User: The target is universal stress protein F from Alphaproteobacteria.

Target sequence: MFKSILVPVAPDHPERLEEQLAIARALAGDDARIAVLSVVETVPLYVAAEVPTVVFERAEDETRAALEKALDGTGLALEVVHGHAPTVILDKMREMAADLVIIRSHKPGLSDWVMGSTAGRVVRHASCSVHVIR

Starting binder: QDILSILRANRSENGYKVTIRIETPDQIIRAIFTQEGGRTTVYIIRVNLETGFPTLSAEEIEDEEELEEIARALEELAQ

A model of the two together, with the target as the first chain:
Amino acid sequence: MFKSILVPVAPDHPERLEEQLAIARALAGDDARIAVLSVVETVPLYVAAEVPTVVFERAEDETRAALEKALDGTGLALEVVHGHAPTVILDKMREMAADLVIIRSHKPGLSDWVMGSTAGRVVRHASCSVHVIR
Amino acid sequence: QDILSILRANRSENGYKVTIRIETPDQIIRAIFTQEGGRTTVYIIRVNLETGFPTLSAEEIEDEEELEEIARALEELAQ
Repeated sequence: MFKSILVPVAPDHPERLEEQLAIARALAGDDARIAVLSVVETVPLYVAAEVPTVVFERAEDETRAALEKALDGTGLALEVVHGHAPTVILDKMREMAADLVIIRSHKPGLSDWVMGSTAGRVVRHASCSVHVIR
Repeated sequence: QDILSILRANRSENGYKVTIRIETPDQIIRAIFTQEGGRTTVYIIRVNLETGFPTLSAEEIEDEEELEEIARALEELAQ
């Protein structure tokens, strides 16, 4: 049974948080800490210039709202951090002394597509168990 | 001209930025490939056309095989 569980969530599919939480609860020991983390990617200015600012603001706001709605009634709080996703996740893992990270790597997919490099970097560098959802 | 060929043709020793825009019936995708300090990163901005929901992600591309995988995934979305 795990005592300190980190659940990083993909911003493009907030509806999939339920599966990650179900796994976290199944593996949690009594009084386990479960932390839900969303990373907002920091982009260089030359990338930001390609896209209207409102798109970035809407992406953050809508992702936060959807994740907070998914956490309603769970007693879990959402933490949102700006940065580079693998770095932020590994930093949080160390900060909370996590003994499990539950992360989605790749979505086999109809029209949806998610790159799995974040999960791969977390697996390679984590100092704790990682449960990878495909 | 396929996406992988475009990426290879625009590669330079001083870094590059290539933007690929794909529109499907259900989403608009802007994939921005950048190279700084020998590292390639792709920033993906998606807008779901039914909901208007935008998302942003970033992935580091560690080798040519990963670049090929990403290019193929984008080409499949473009079809």

All structures and outcomes here are computed predictions, with no experimental confirmation.

In the binder's third and fourth strands, Tyr43 rests on target Val43, Pro44 and Val47, and Leu56 on target Val43 and Phe56. Is Tyr43Leu with Leu56His worth pursuing?

Reply: No, it is predicted to bind worse, and it has no reliable placement on the target. A smaller side chain and a more polar one probably suit this hydrophobic patch poorly. The starting binder remains the reference.

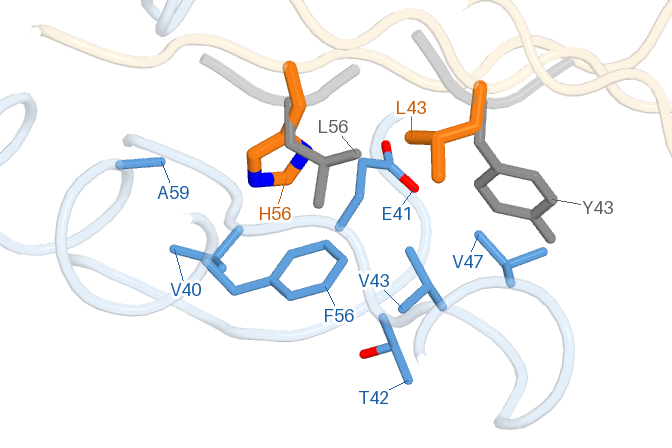
Tyr43Leu and Leu56His overlaid on the earlier pose near target Val43, Val47 and Phe56, with old side chains gray, new ones orange and target residues blue. Dashes in these pictures mark polar contacts in a single prediction; the text follows the consensus of the predictions, so the two can differ.

User: Binder Glu60, in strand four, hydrogen-bonds to target His84 and forms a salt bridge with Arg121; binder Asp26 and Ser57 lack stable contacts. Are Asp26Trp, Ser57Gly and Glu60Asp together expected to increase affinity?

Reply: No, little change is expected. The shorter Asp60 keeps its charge and both partners, which may explain the tolerance. Trp26 and Gly57 make little or no contact.

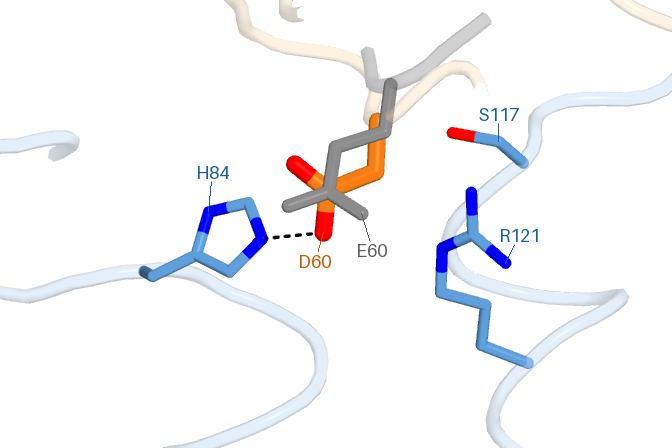
Glu60Asp beside target His84, Ser117 and Arg121.

User: Binder Glu36, in strand two, hydrogen-bonds to target Tyr46, and Glu59, in strand four, to target Ser117 and Thr118. With Glu36Phe and Glu59Gly, is binding predicted to drop?

Reply: No, it's predicted to stay level. Phe36 finds no lasting partner, and Gly59 only grazes target Val114 and Ser117. The lost bonds may be dispensable, or offset by new packing against target Leu110.

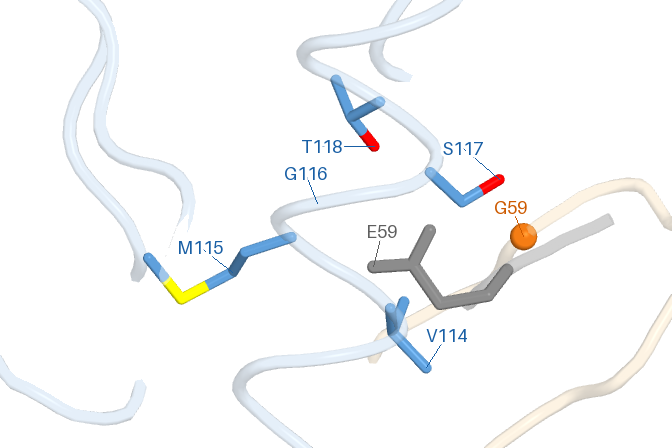
Glu59Gly beside target Val114, Ser117 and Thr118.

User: Does neutralizing the binder acids facing target Ser117 and Arg121, through Glu59Gln and Glu60Thr, disrupt association?

Reply: No, modelled association is essentially unaffected. Gln59 hydrogen-bonds to target Val114, Thr118 and Arg121. Thr60 reaches Arg121 through its backbone, and binder Glu66 gains a salt bridge there, possibly compensating.

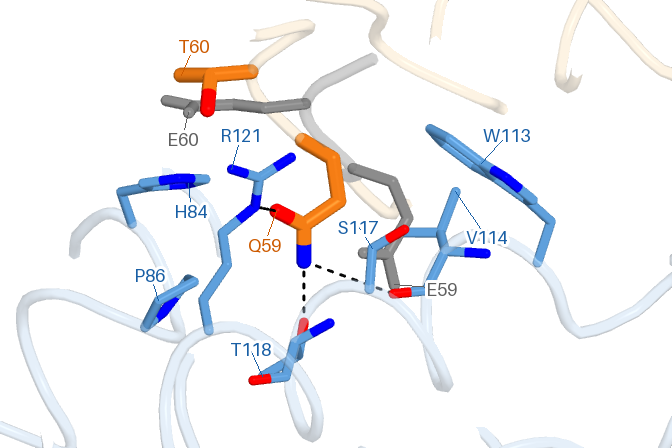
Glu59Gln and Glu60Thr near target His84, Val114, Thr118 and Arg121.

User: Binder Thr19, in strand one, hydrogen-bonds to target Glu50, and Ala73, in helix two, touches target Trp113. Is Thr19Ser with Ala73Glu worth pursuing?

Reply: Not for binding, which is predicted to be about the same. Serine's hydroxyl preserves the hydrogen bond, and Glu73 lies against target Leu110. The reference is still the starting binder.

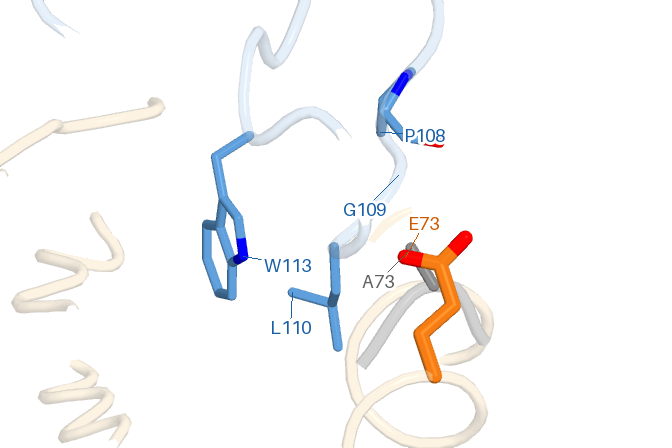
Ala73Glu near target Leu110 and Trp113.

User: Binder Arg30, in strand two, hydrogen-bonds to the backbone of target Glu50. Is Arg30Trp expected to increase affinity?

Reply: Yes, an increase is expected, and this design becomes the reference. Trp30 lies against target Val51 and Pro52. Covering these nonpolar residues with a broad ring is probably worth more than the old hydrogen bond.

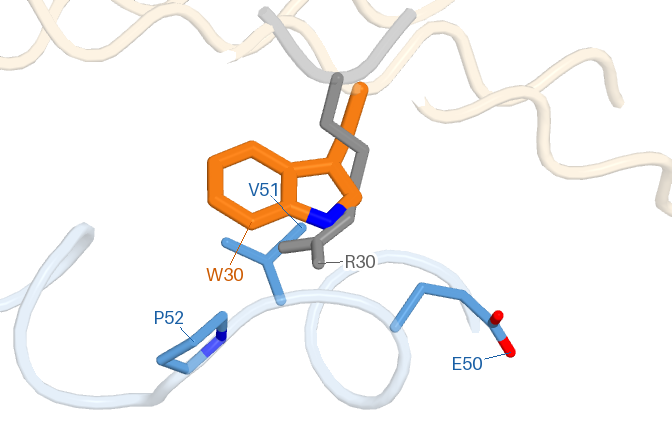
Arg30Trp beside target Glu50, Val51 and Pro52.

User: Binder Glu36 still bonds to target Tyr46, while Pro54, in strand four, touches target Arg58, Ala59 and Glu62. Assuming Glu36Tyr and Pro54Arg, is binding predicted to drop?

Reply: No, it's predicted to rise, so both join the reference. Tyr36 packs against target Tyr46, while Arg54 pairs with target Glu62 and bonds to the backbone of Val55 and Glu57. Either mutation could be responsible.

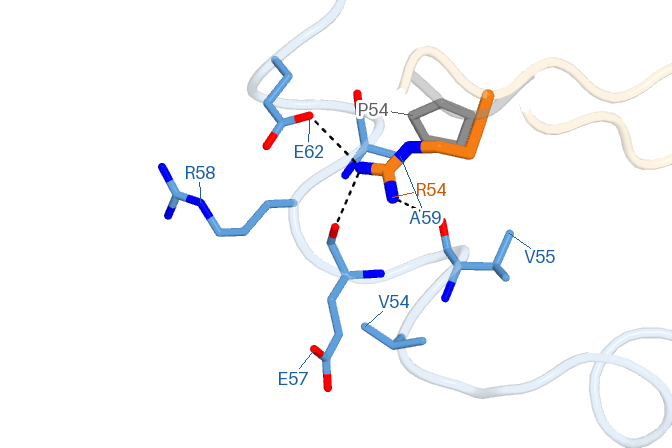
Pro54Arg near target Val55, Glu57 and Glu62.

User: Binder Glu13 sits in a loop without a stable partner, and Thr19 bonds to target Glu50. Do Glu13Leu and Thr19Ala disrupt association?

Reply: Yes, predicted association weakens. Leu13 remains unengaged, and Ala19 touches Glu50 without hydrogen bonding. Since serine is tolerated, the missing hydroxyl is the likely cause.

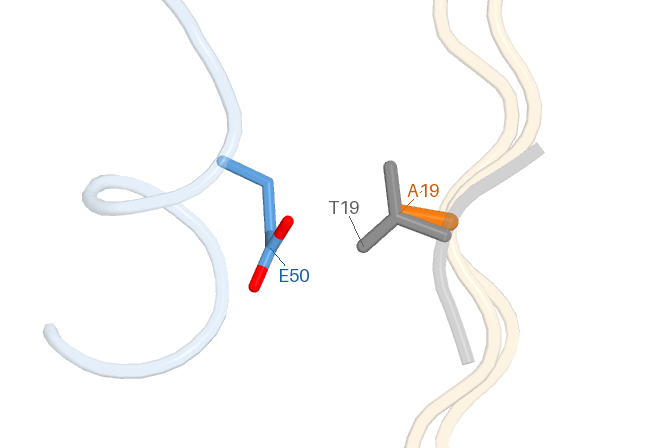
Thr19Ala beside target Glu50.

User: Binder Ile45, in strand three, nestles against target Val51 and Phe56. Is Ile45Leu worth pursuing?

Reply: No, predicted binding is far worse, and the placement is too uncertain to assign contacts. Leucine is similarly hydrophobic but branches farther from the backbone, which suggests that shape matters here.

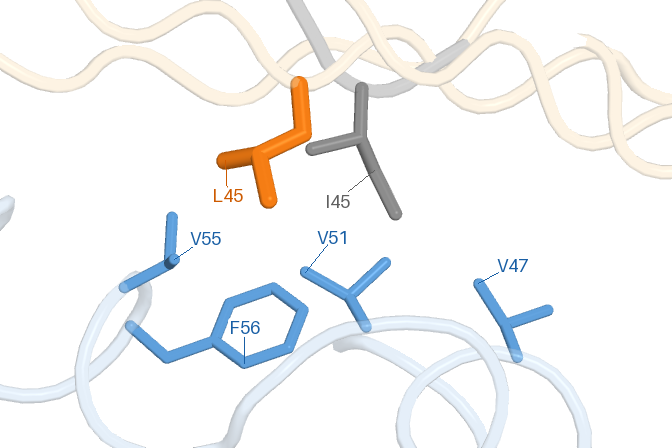
Ile45Leu near target Val47, Val51, Val55 and Phe56.

User: Binder Leu74, in helix two, touches target Leu110, and Thr19 retains its bond to target Glu50. Should Thr19Glu with Leu74Ile increase affinity?

Reply: No, a large decrease is expected. Glu19 puts a negative charge beside Glu50, and Ile74 loses contact with the target. Repulsion is a plausible cause, though the lost packing may contribute.

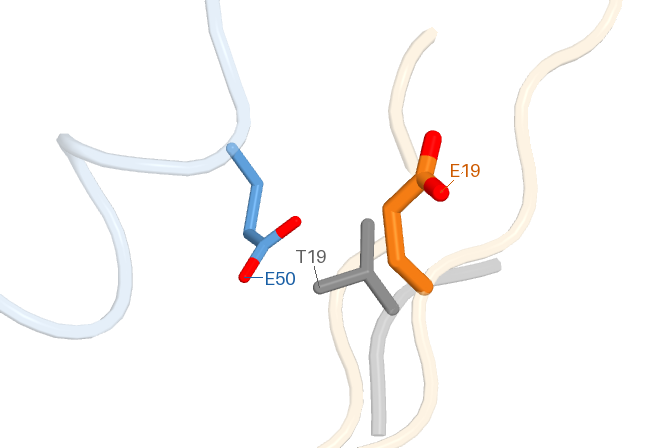
Thr19Glu beside target Glu50.

User: Binder Gln27, in strand two, brushes target Gly109, and Phe53, in strand four, meets target Asp12, Pro14 and Ala66. With Gln27Asn and Phe53Leu, is binding predicted to drop?

Reply: No, it's predicted to rise, making this the reference. Asn27 has no stable contact, Leu53 meets target Pro14, Glu62 and Ala66, and binder Arg46 gains a salt bridge to target Asp12. Leucine may fit better, but its effect isn't isolated.

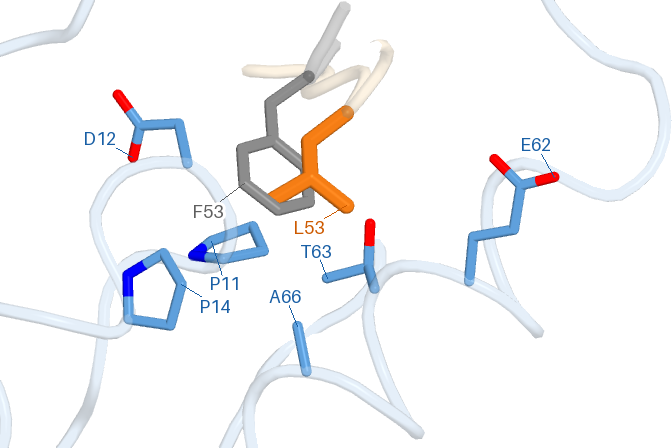
Phe53Leu near target Asp12, Pro14, Glu62 and Ala66.

User: Binder Thr34, in strand two, leans on target Tyr46, Ser57 grazes target Glu41, and binder Glu13 is unengaged. Do Glu13Leu, Thr34Val and Ser57Ile disrupt association?

Reply: Yes, computed association weakens. Leu13 stays free, Val34 keeps the Tyr46 contact and Ile57 reaches target Asp12, but binder Leu53 and Arg54 lose some packing. The cause can't be assigned from this design alone.

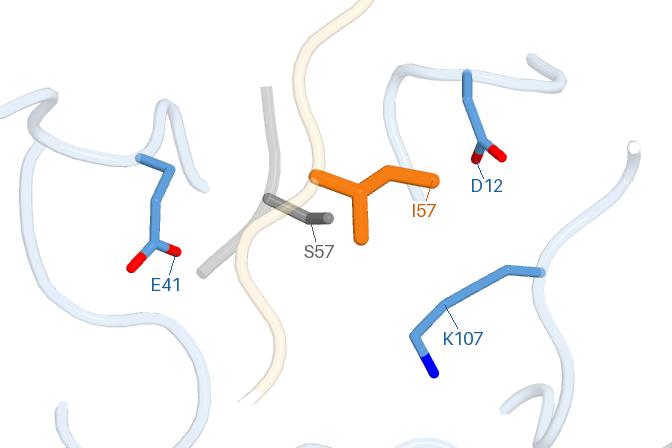
Ser57Ile near target Asp12, Glu41 and Lys107.

User: Is Thr34Val alone, beside target Tyr46, worth pursuing?

Reply: No, it is also predicted to bind worse. Val34 still touches Tyr46, so the local contacts don't explain it. The two side chains are similar in shape, which hints at a role for threonine's hydroxyl.

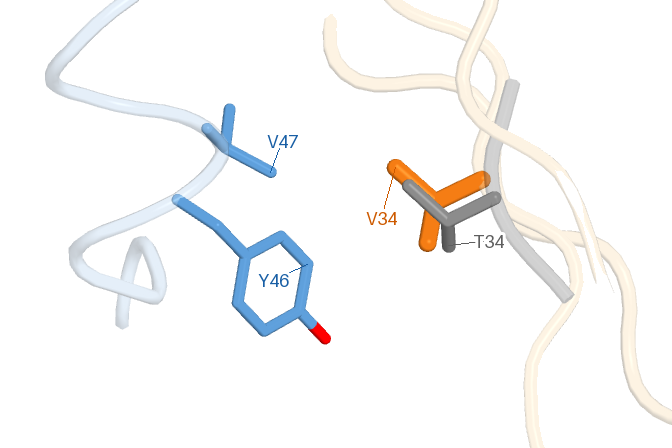
Thr34Val beside target Tyr46 and Val47.

User: Binder Arg54 pairs with target Glu62, Leu56 touches target Val43 and Phe56, and Ala73 touches target Trp113. Are Arg54Pro, Leu56Ile and Ala73Glu expected to increase affinity?

Reply: Yes, an increase is expected, and all three enter the reference. Pro54 rests on target Ala59 and Glu62, Ile56 on target Glu41 and Phe56, and Glu73 on target Gly109. Ala73Glu also appears in a neutral design, so the strand changes seem likelier contributors.

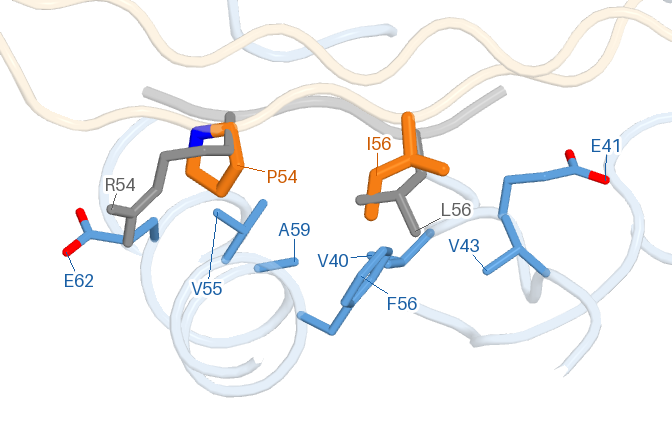
Arg54Pro and Leu56Ile near target Glu41, Phe56, Ala59 and Glu62.

User: Binder Arg46, in strand three, now only skims target Asp12 and Ser111, while Pro54 sits on target Ala59 and Glu62. Assuming Arg46Ser and Pro54Arg, is binding predicted to drop?

Reply: Yes, it's predicted to drop. Ser46 has no stable partner, while Arg54 regains its salt bridge but approaches positively charged target Arg58. Arg54 also occurs in an improved design, so its context or the loss of Arg46 may matter.

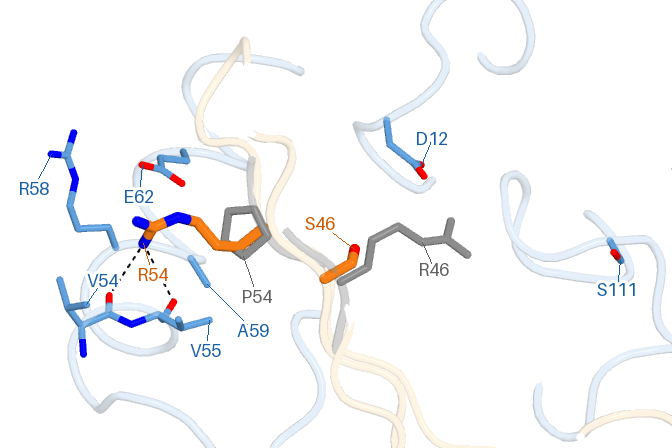
Pro54Arg and Arg46Ser with target Asp12, Arg58, Glu62 and Ser111.

User: Binder Trp30 covers target Val51 and Pro52. Does Trp30Ile disrupt association?

Reply: Yes, predicted association is severely disrupted. Ile30 makes no lasting contact, and binder Ile45 and Val47 lose packing too. Hydrophobicity alone seems insufficient without the ring's reach.

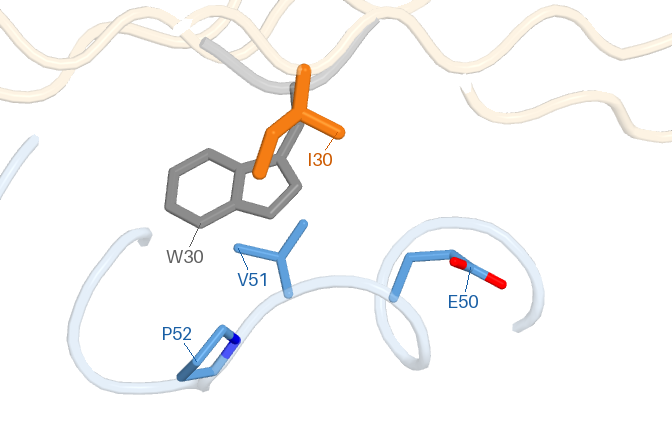
Trp30Ile beside target Glu50, Val51 and Pro52.

User: Binder Pro54 touches target Ala59 and Glu62, and binder Glu59 bonds to target Ser117. Is Pro54Met with Glu59Met worth pursuing?

Reply: No, predicted binding is far worse. Met54 meets target Val55, Phe56 and Ala59, and Met59 meets target Trp113, but binder Glu60 loses its salt bridge. Position 59 tolerates glycine and glutamine, so suspicion leans toward Met54, without proof.

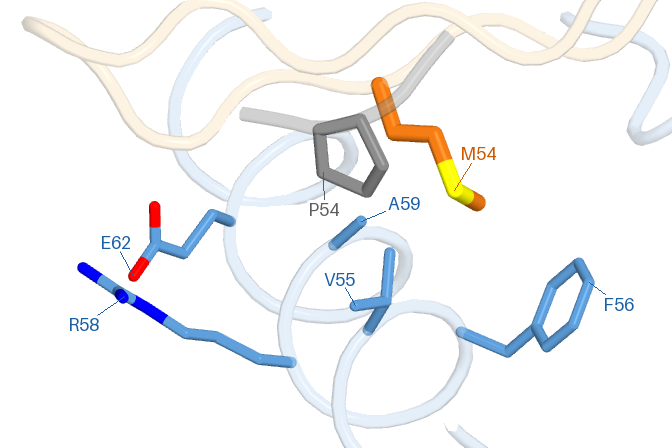
Pro54Met near target Val55, Phe56, Ala59 and Glu62.

User: Binder Ile45 contacts target Val51 and Phe56, Glu59 bonds to target Ser117, and binder Glu69, in helix two, is unengaged. Should Ile45Leu, Glu59Arg and Glu69His increase affinity?

Reply: No, a decrease is expected. Leu45 keeps both partners, and Arg59 and His69 reach target Pro108, so these contacts offer no clear explanation. Ile45Leu is the main suspect, given its effect alone.

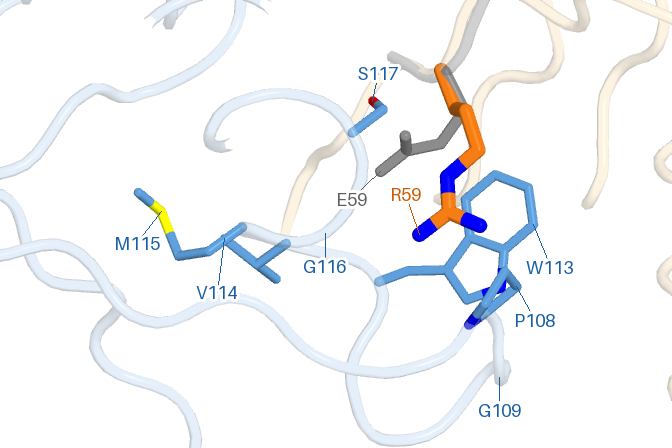
Glu59Arg near target Pro108, Trp113 and Ser117.

User: Binder Leu53 touches target Pro11, Asp12 and Glu62, and Glu73 touches target Gly109. Do Leu53Tyr and Glu73Pro disrupt association?

Reply: Yes, modelled association weakens, so the reference stands. Tyr53 keeps only the Glu62 contact, and Pro73 meets target Trp113. The ring may fit poorly, or proline may strain the helix.

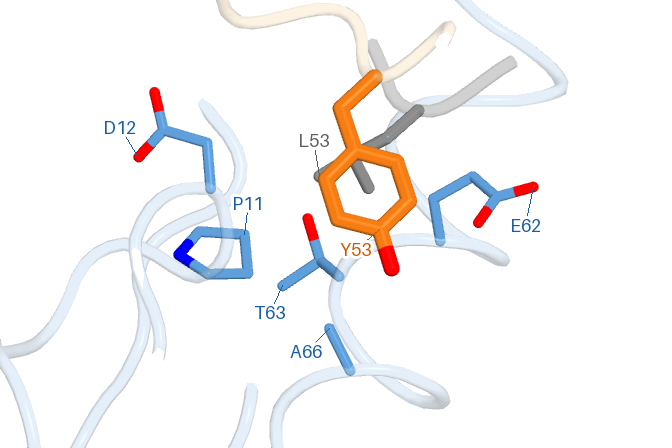
Leu53Tyr near target Pro11, Asp12 and Glu62.

User: Which design is best overall?

Reply: The current reference, carrying Gln27Asn, Arg30Trp, Glu36Tyr, Phe53Leu, Leu56Ile and Ala73Glu, is predicted to bind far better than the start.

Its sequence: QDILSILRANRSENGYKVTIRIETPDNIIWAIFTQYGGRTTVYIIRVNLETGLPTISAEEIEDEEELEEIARELEELAQ

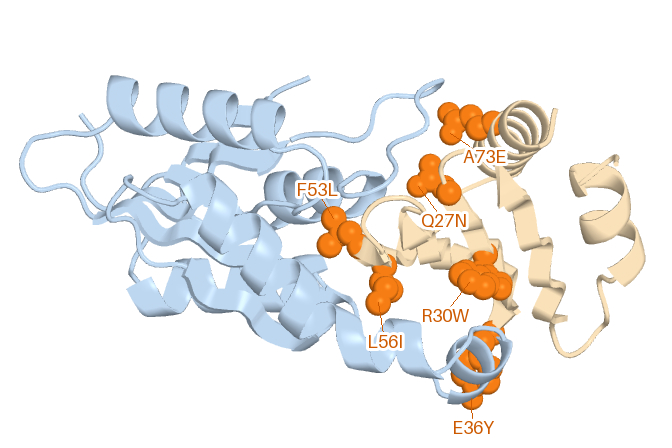
The final complex, with the target pale blue, the binder pale orange and side chains that differ from the start as orange spheres.

User: What does this target want from a binder?

Reply: The predictions favor a sheet whose nonpolar side chains closely fit the target's surface from Val43 to Phe56. Single mutations support a broad aromatic at binder position 30, isoleucine at 45 and threonine at 34. Combined mutations suggest, less firmly, Tyr43, Leu53, Pro54 and Ile56, plus a small hydroxyl-bearing residue at 19 facing target Glu50. The binder's polar contacts at 59 and 60 appear more adaptable.

The clearest things to avoid are isoleucine at 30, leucine at 45 and valine at 34. The predictions also disfavor designs with an acid or alanine at 19, or with methionines at both 54 and 59.